Mutating a minibinder against a bacterial DinB family protein

Target sequence: MNTINYFQRLSEYNQWMNEQIYTVCESLPDAIRKEDRKAFFGSIHGTLNHILLADKVWLGKFLNQQFKVQSLDQELYAEFTQLREARIDTDRQIKAWVNSLTDEQLAAPFKFTSVTQTRECVFPLWHVAVHFFNHQTHHRGQVTTLLTQCGKNPGVTDFLLVPGAELI

Starting binder: SNVAGMSPEELEEREENRQFLENFFRHMSKPMSGDPGILAMLDYMRRVIMYSFDPDVDLTPAEEAEVAAVYEVIDEILFQHL

Predicted complex (target, then binder):
Amino acid sequence: MNTINYFQRLSEYNQWMNEQIYTVCESLPDAIRKEDRKAFFGSIHGTLNHILLADKVWLGKFLNQQFKVQSLDQELYAEFTQLREARIDTDRQIKAWVNSLTDEQLAAPFKFTSVTQTRECVFPLWHVAVHFFNHQTHHRGQVTTLLTQCGKNPGVTDFLLVPGAELI
Amino acid sequence: SNVAGMSPEELEEREENRQFLENFFRHMSKPMSGDPGILAMLDYMRRVIMYSFDPDVDLTPAEEAEVAAVYEVIDEILFQHL
Repeated sequence: MNTINYFQRLSEYNQWMNEQIYTVCESLPDAIRKEDRKAFFGSIHGTLNHILLADKVWLGKFLNQQFKVQSLDQELYAEFTQLREARIDTDRQIKAWVNSLTDEQLAAPFKFTSVTQTRECVFPLWHVAVHFFNHQTHHRGQVTTLLTQCGKNPGVTDFLLVPGAELI
Repeated sequence: SNVAGMSPEELEEREENRQFLENFFRHMSKPMSGDPGILAMLDYMRRVIMYSFDPDVDLTPAEEAEVAAVYEVIDEILFQHL
């Protein structure tokens, strides 16, 4: 089995979902995106910002280019347009990273320090990569719920239907 | 003192880590406002950690073990959200 193809498909799904969800979010007034809905990260904007924050943290570890975090709820971008541009750029970097990997690298130990910097963590890289993409999907699930509560249809979210996956 | 012999770079990183942990406990306390037991536990962990950052404190071995145990819980929570 070629595990690279699996992660390449996950990176395509990630980009597809982010483009879809951000398009729906763009249709909302900024005040509505930023309204506190009592989600764990407060608002739609807060949750989108957290997903991006977590992605930058993990990409920093994968690329050996540490990304410094000031808080879990740190606002990287107050302006939605800038947040969307950063999301697009980050998705391009995720795809480039995945396309640079080999099956040998994915099976190999990946070492990183915990966010508190108190311990060294070692996992197979594929396990960390699964965590990385699963975290995004988890929080996108929160965003789609918030969008539905705002009366917006978040669209198709099925991984099964990622463009190019169906053989017919 | 527990900061004796640290380089300027180590002192700066220590302060950045202290600020991150203050922000972490503040953020985690917000969704727990309806659970006094969890709020008390978060406050306990915050006090243990902040005590370890006091430059005038030399931790005993028991206090070092307590700090390490709190960091393990913090890391578990952070993995849940990152």

The site combines the target's helical residues H50, A54, W58, H131 and H135, strand residues F112 and C121, and loops carrying F40 and F41, K68 to D73, and S114 to R119. The binder meets it with helix 1, helix 3 and its C-terminus. All structures and outcomes here are computed, with nothing measured in a lab. Each design mutates the parent, meaning the best binder so far.

Problem: How does the starting binder respond to E16D in helix 1 with D75K, L78N and F79L in helix 3?

Solution: The complex is predicted to be greatly destabilized, with no reliable pose. In the parent, E16 forms a salt bridge with target K68, D75 hydrogen-bonds to the target's S114 loop, and L78 and F79 cover hydrophobic target residues. Shortened reach, reversed charge or lost packing could each contribute.

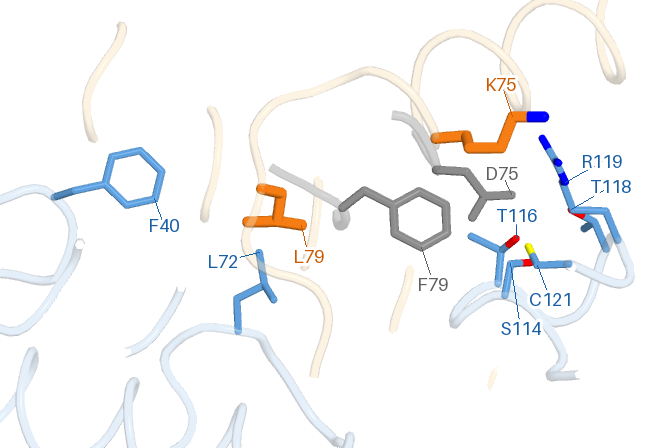
D75K and F79L overlaid on the parent's pose near target L72, T116 and C121, with old side chains gray, new ones orange and target residues blue. Each close-up shows one of several predicted models, with close polar atoms joined by dashes; some don't hold up in repeat predictions, and the text doesn't count them.

Problem: What does E13Q do in helix 1?

Solution: Predicted binding is essentially unchanged. A hydrogen bond to target Q117 becomes a simple packing contact, suggesting that neither the bond nor the charge matters much.

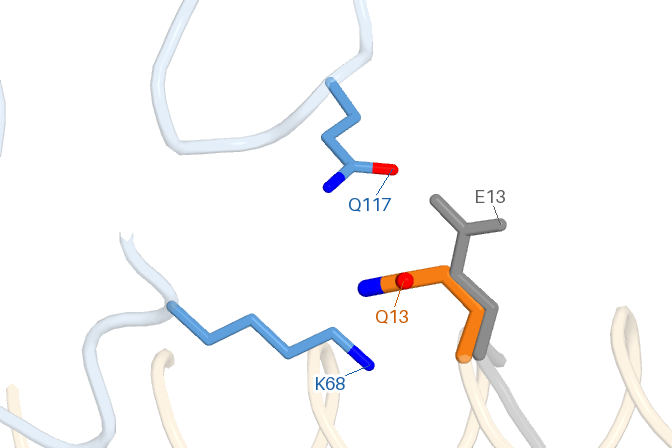
E13Q with target K68 and Q117.

Problem: What follows from E16S, F20W and M28Q in helix 1 with L78V in helix 3?

Solution: The design scores far below the parent, and its placement is uncertain. Serine cannot keep the salt bridge to target K68, and tryptophan may crowd target V69 to S71, where F20 lies. Glutamine brings polarity beside target F40, while valine has less reach toward target L72. No single cause can be isolated.

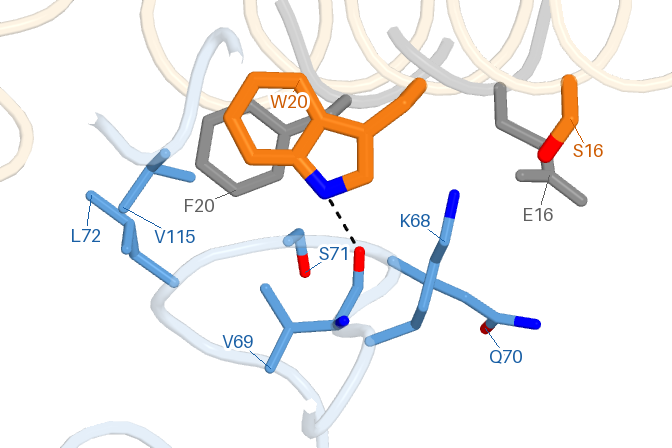
F20W and E16S with target K68 to L72 and V115.

Problem: How does I74M in helix 3 fare?

Solution: It scores level with the parent. Isoleucine rests against target T116, which methionine only grazes, while binder L82 gains contact with target V115. Close packing at position 74 seems dispensable.

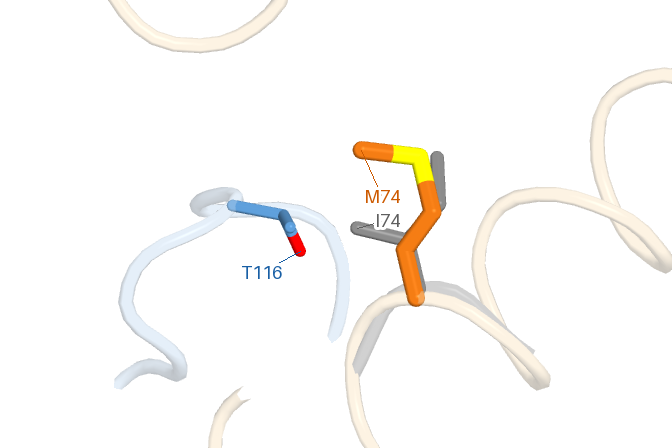
I74M with target T116.

Problem: What is the effect of N17Q in helix 1?

Solution: The computed effect is neutral. Asparagine just brushes target Q117, whereas the longer glutamine hydrogen-bonds to the backbone of target T116. A new bond need not help, perhaps because it merely replaces one with water.

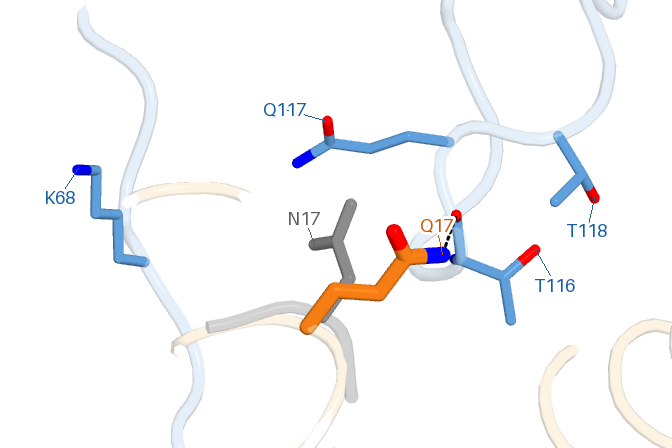
N17Q with target T116, Q117 and T118.

Problem: What happens with D75S in helix 3?

Solution: Predicted binding stays about the same. Aspartate's hydrogen bonds to target S114, T116 and T118 disappear, leaving serine in faint contact with T118. Elsewhere, binder F20 reaches target L72, and binder H27 trades its bond to target D73 for one to the F40 backbone. Shedding a partly buried charge may offset the lost bonds.

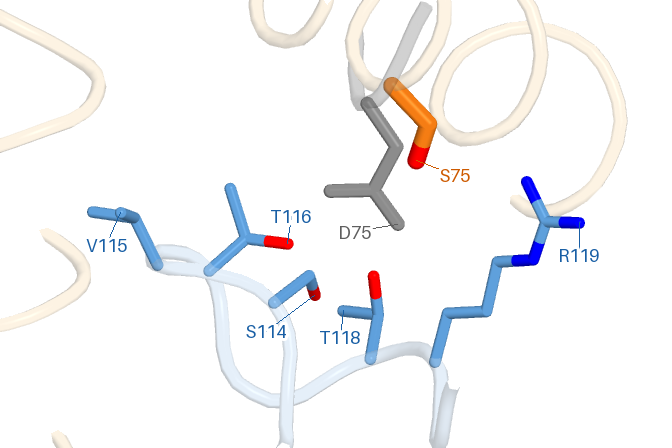
D75S with target S114 to T116, T118 and R119.

Problem: How does D75N compare at the same position?

Solution: It is predicted to stabilize the complex and becomes the parent. Asparagine keeps the hydrogen bonds to target S114, T116 and T118, though it packs less against T116. Read alongside D75S, this suggests that the hydroxyl-rich loop prefers a partner that bonds without carrying a charge.

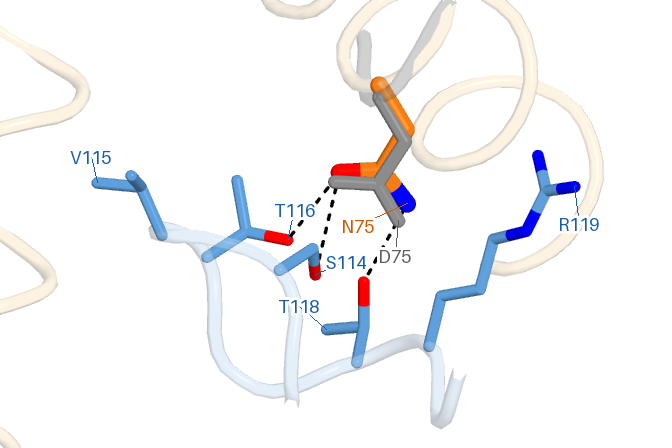
D75N with target S114 to T116, T118 and R119.

Problem: What does N23Y do in helix 1?

Solution: Predicted binding is much weaker. Tyrosine still lies against target S71 but loses asparagine's hydrogen bond to the target Q70 backbone. Binder R26 also loses its salt bridge to target D73, although binder L82 picks up target V115. The large ring probably disrupts a close polar fit.

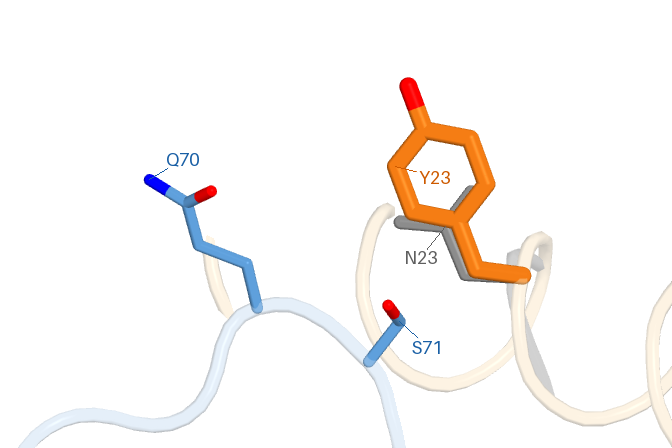
N23Y with target Q70 and S71.

Problem: What is the effect of F24Y in helix 1?

Solution: The mutation is computed to be unfavorable. Both rings sit against target L72, and binder E13 gains packing with target Q117, so the contacts do not explain the drop. The added hydroxyl may suit these nonpolar surroundings poorly.

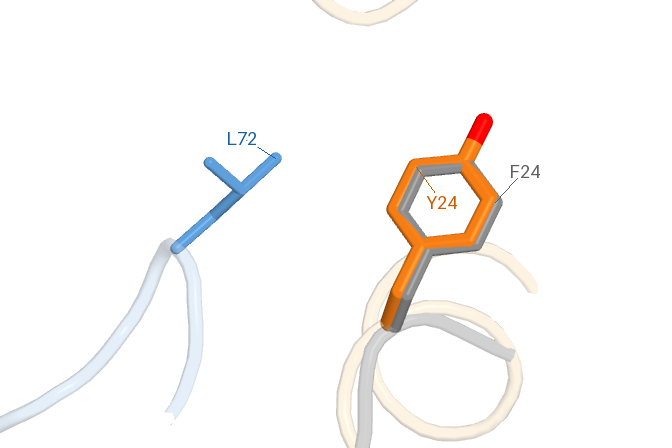
F24Y with target L72.

Problem: How does L82T fare at the binder's C-terminus?

Solution: It is predicted to destabilize the complex. The backbone still hydrogen-bonds to target W58 and H131, but threonine loses leucine's packing against target A54 and L72. This pocket appears to need a longer hydrophobic side chain.

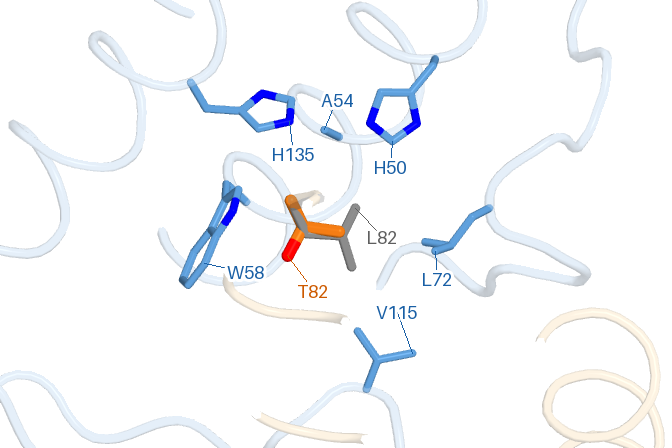
L82T with target A54, W58 and L72.

Problem: What follows from Q19M and L21G in helix 1, N75Y in helix 3 and L82E at the C-terminus?

Solution: The combination scores far below the parent and yields no dependable pose. Binder Q19 and L21 only skim target Q70 and T116, respectively, but glycine can loosen a helix. Tyrosine replaces the amide bonded to the target's S114 loop, and glutamate would put charge beside target A54 and L72. Any of these may contribute.

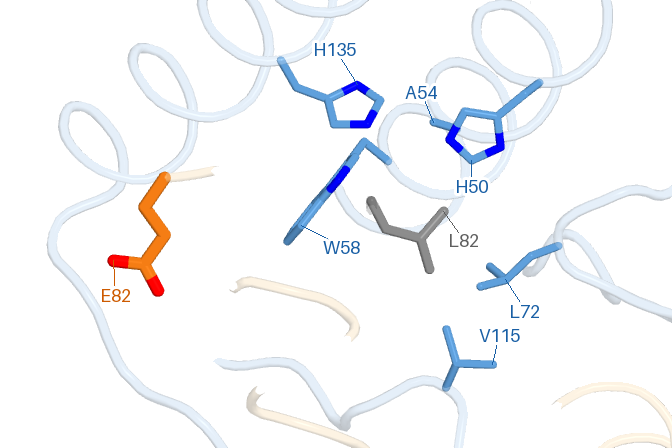
L82E overlaid on the parent's pose near target A54, W58 and L72.

Problem: What does H27F do in helix 1?

Solution: Predicted binding is stronger, and the mutation is carried forward. Histidine touches target F40, F41 and D73 and hydrogen-bonds to the F40 backbone. Phenylalanine gives up that bond, keeps the packing and adds target L72. A nonpolar ring probably suits this largely hydrophobic patch better.

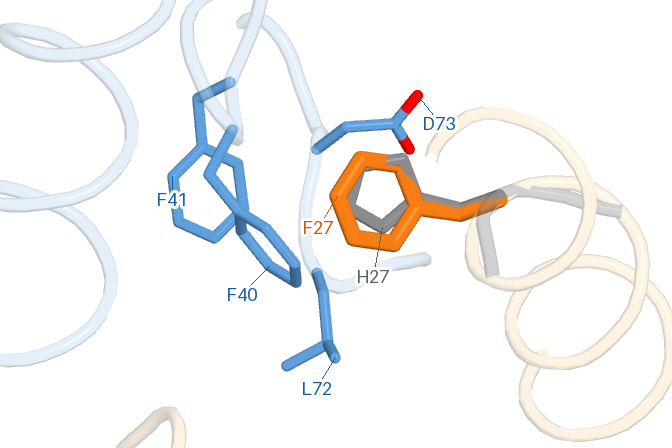
H27F with target F40, F41, L72 and D73.

Problem: What happens when E64R reverses a charge in helix 3?

Solution: The design scores on a par with the parent. Neither side chain makes lasting contact with the target, which likely explains the tolerance.

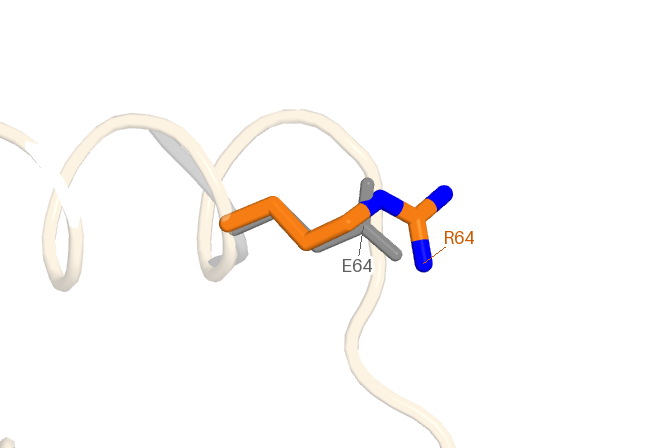
E64R, with no target residue close enough to draw.

Problem: How does S7T fare in the binder's N-terminal loop?

Solution: No appreciable change is predicted. Serine and threonine are similar, and neither engages the target consistently.

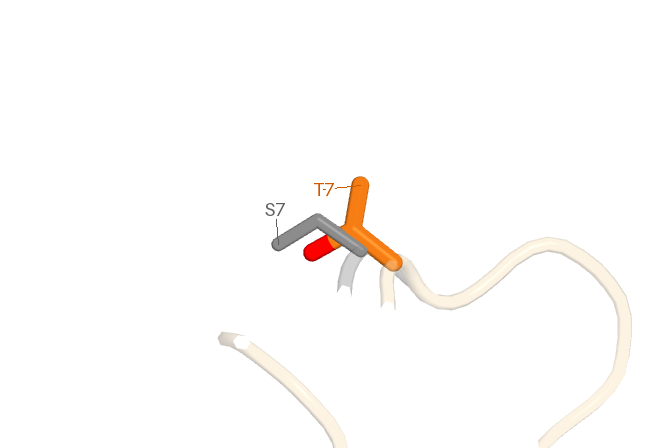
S7T, with no target residue near enough to show.

Problem: What follows from N17L and P31V in helix 1, D43A in helix 2 and H81N in helix 3?

Solution: The set is computed to be favorable and is kept. N17L exchanges the parent's hydrogen bond to target Q117 for packing against target T116. Binder V31 and N81 touch target F40 as their predecessors do, and N81 keeps the backbone bonds to target H50 and H135. Position 43 stays off the interface. Binder E13 loses its bond to target Q117, and binder K30 its salt bridge to target D73. Added nonpolar contact or a more regular helix without proline might help, but no mutation can be credited alone.

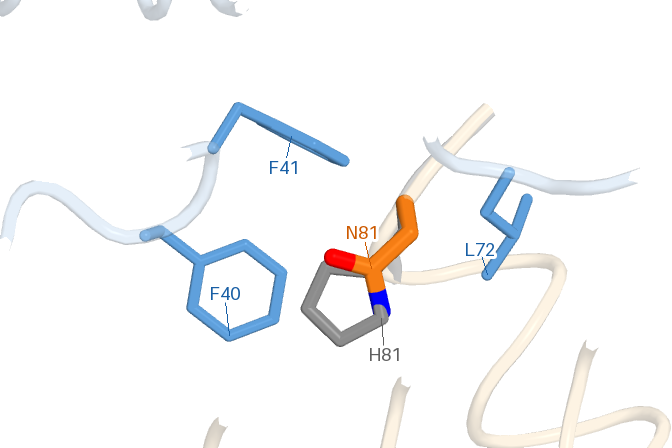
H81N with target F40, F41 and L72.

This last design is the best overall, carrying N17L, H27F, P31V, D43A, D75N and H81N. It scores far above the starting binder, with a confidently predicted interface.

Final binder: SNVAGMSPEELEEREELRQFLENFFRFMSKVMSGDPGILAMLAYMRRVIMYSFDPDVDLTPAEEAEVAAVYEVINEILFQNL

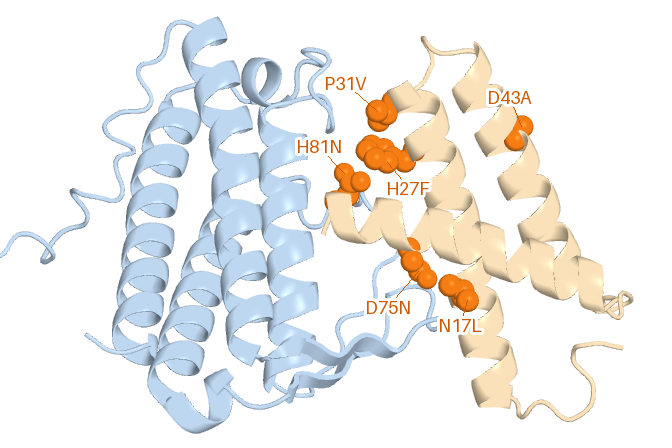
The final complex, with the target pale blue, the binder pale orange and side chains that differ from the start as orange spheres.

The predictions favor nonpolar side chains around target F40, F41, A54 and L72: phenylalanine at binder positions 24 and 27, and leucine at 82. They also favor small neutral amides at binder 23, facing the target Q70 backbone, and at 75, facing target T116 and T118.

The modelled interface further uses binder F20, Y71, L78 and F79 for packing, E16 and R26 for salt bridges to target K68 and D73, and the backbone of the last two residues to bond with target histidines and W58. None of these features is tested alone, nor are L17, V31 and N81. Binder positions 7, 13, 64 and 74 tolerate the substitutions tried.

The predictions argue against a bulky ring at binder 23, a ring hydroxyl at 24 and a short polar side chain at 82. Changing several packing and polar anchors at once is also disfavored.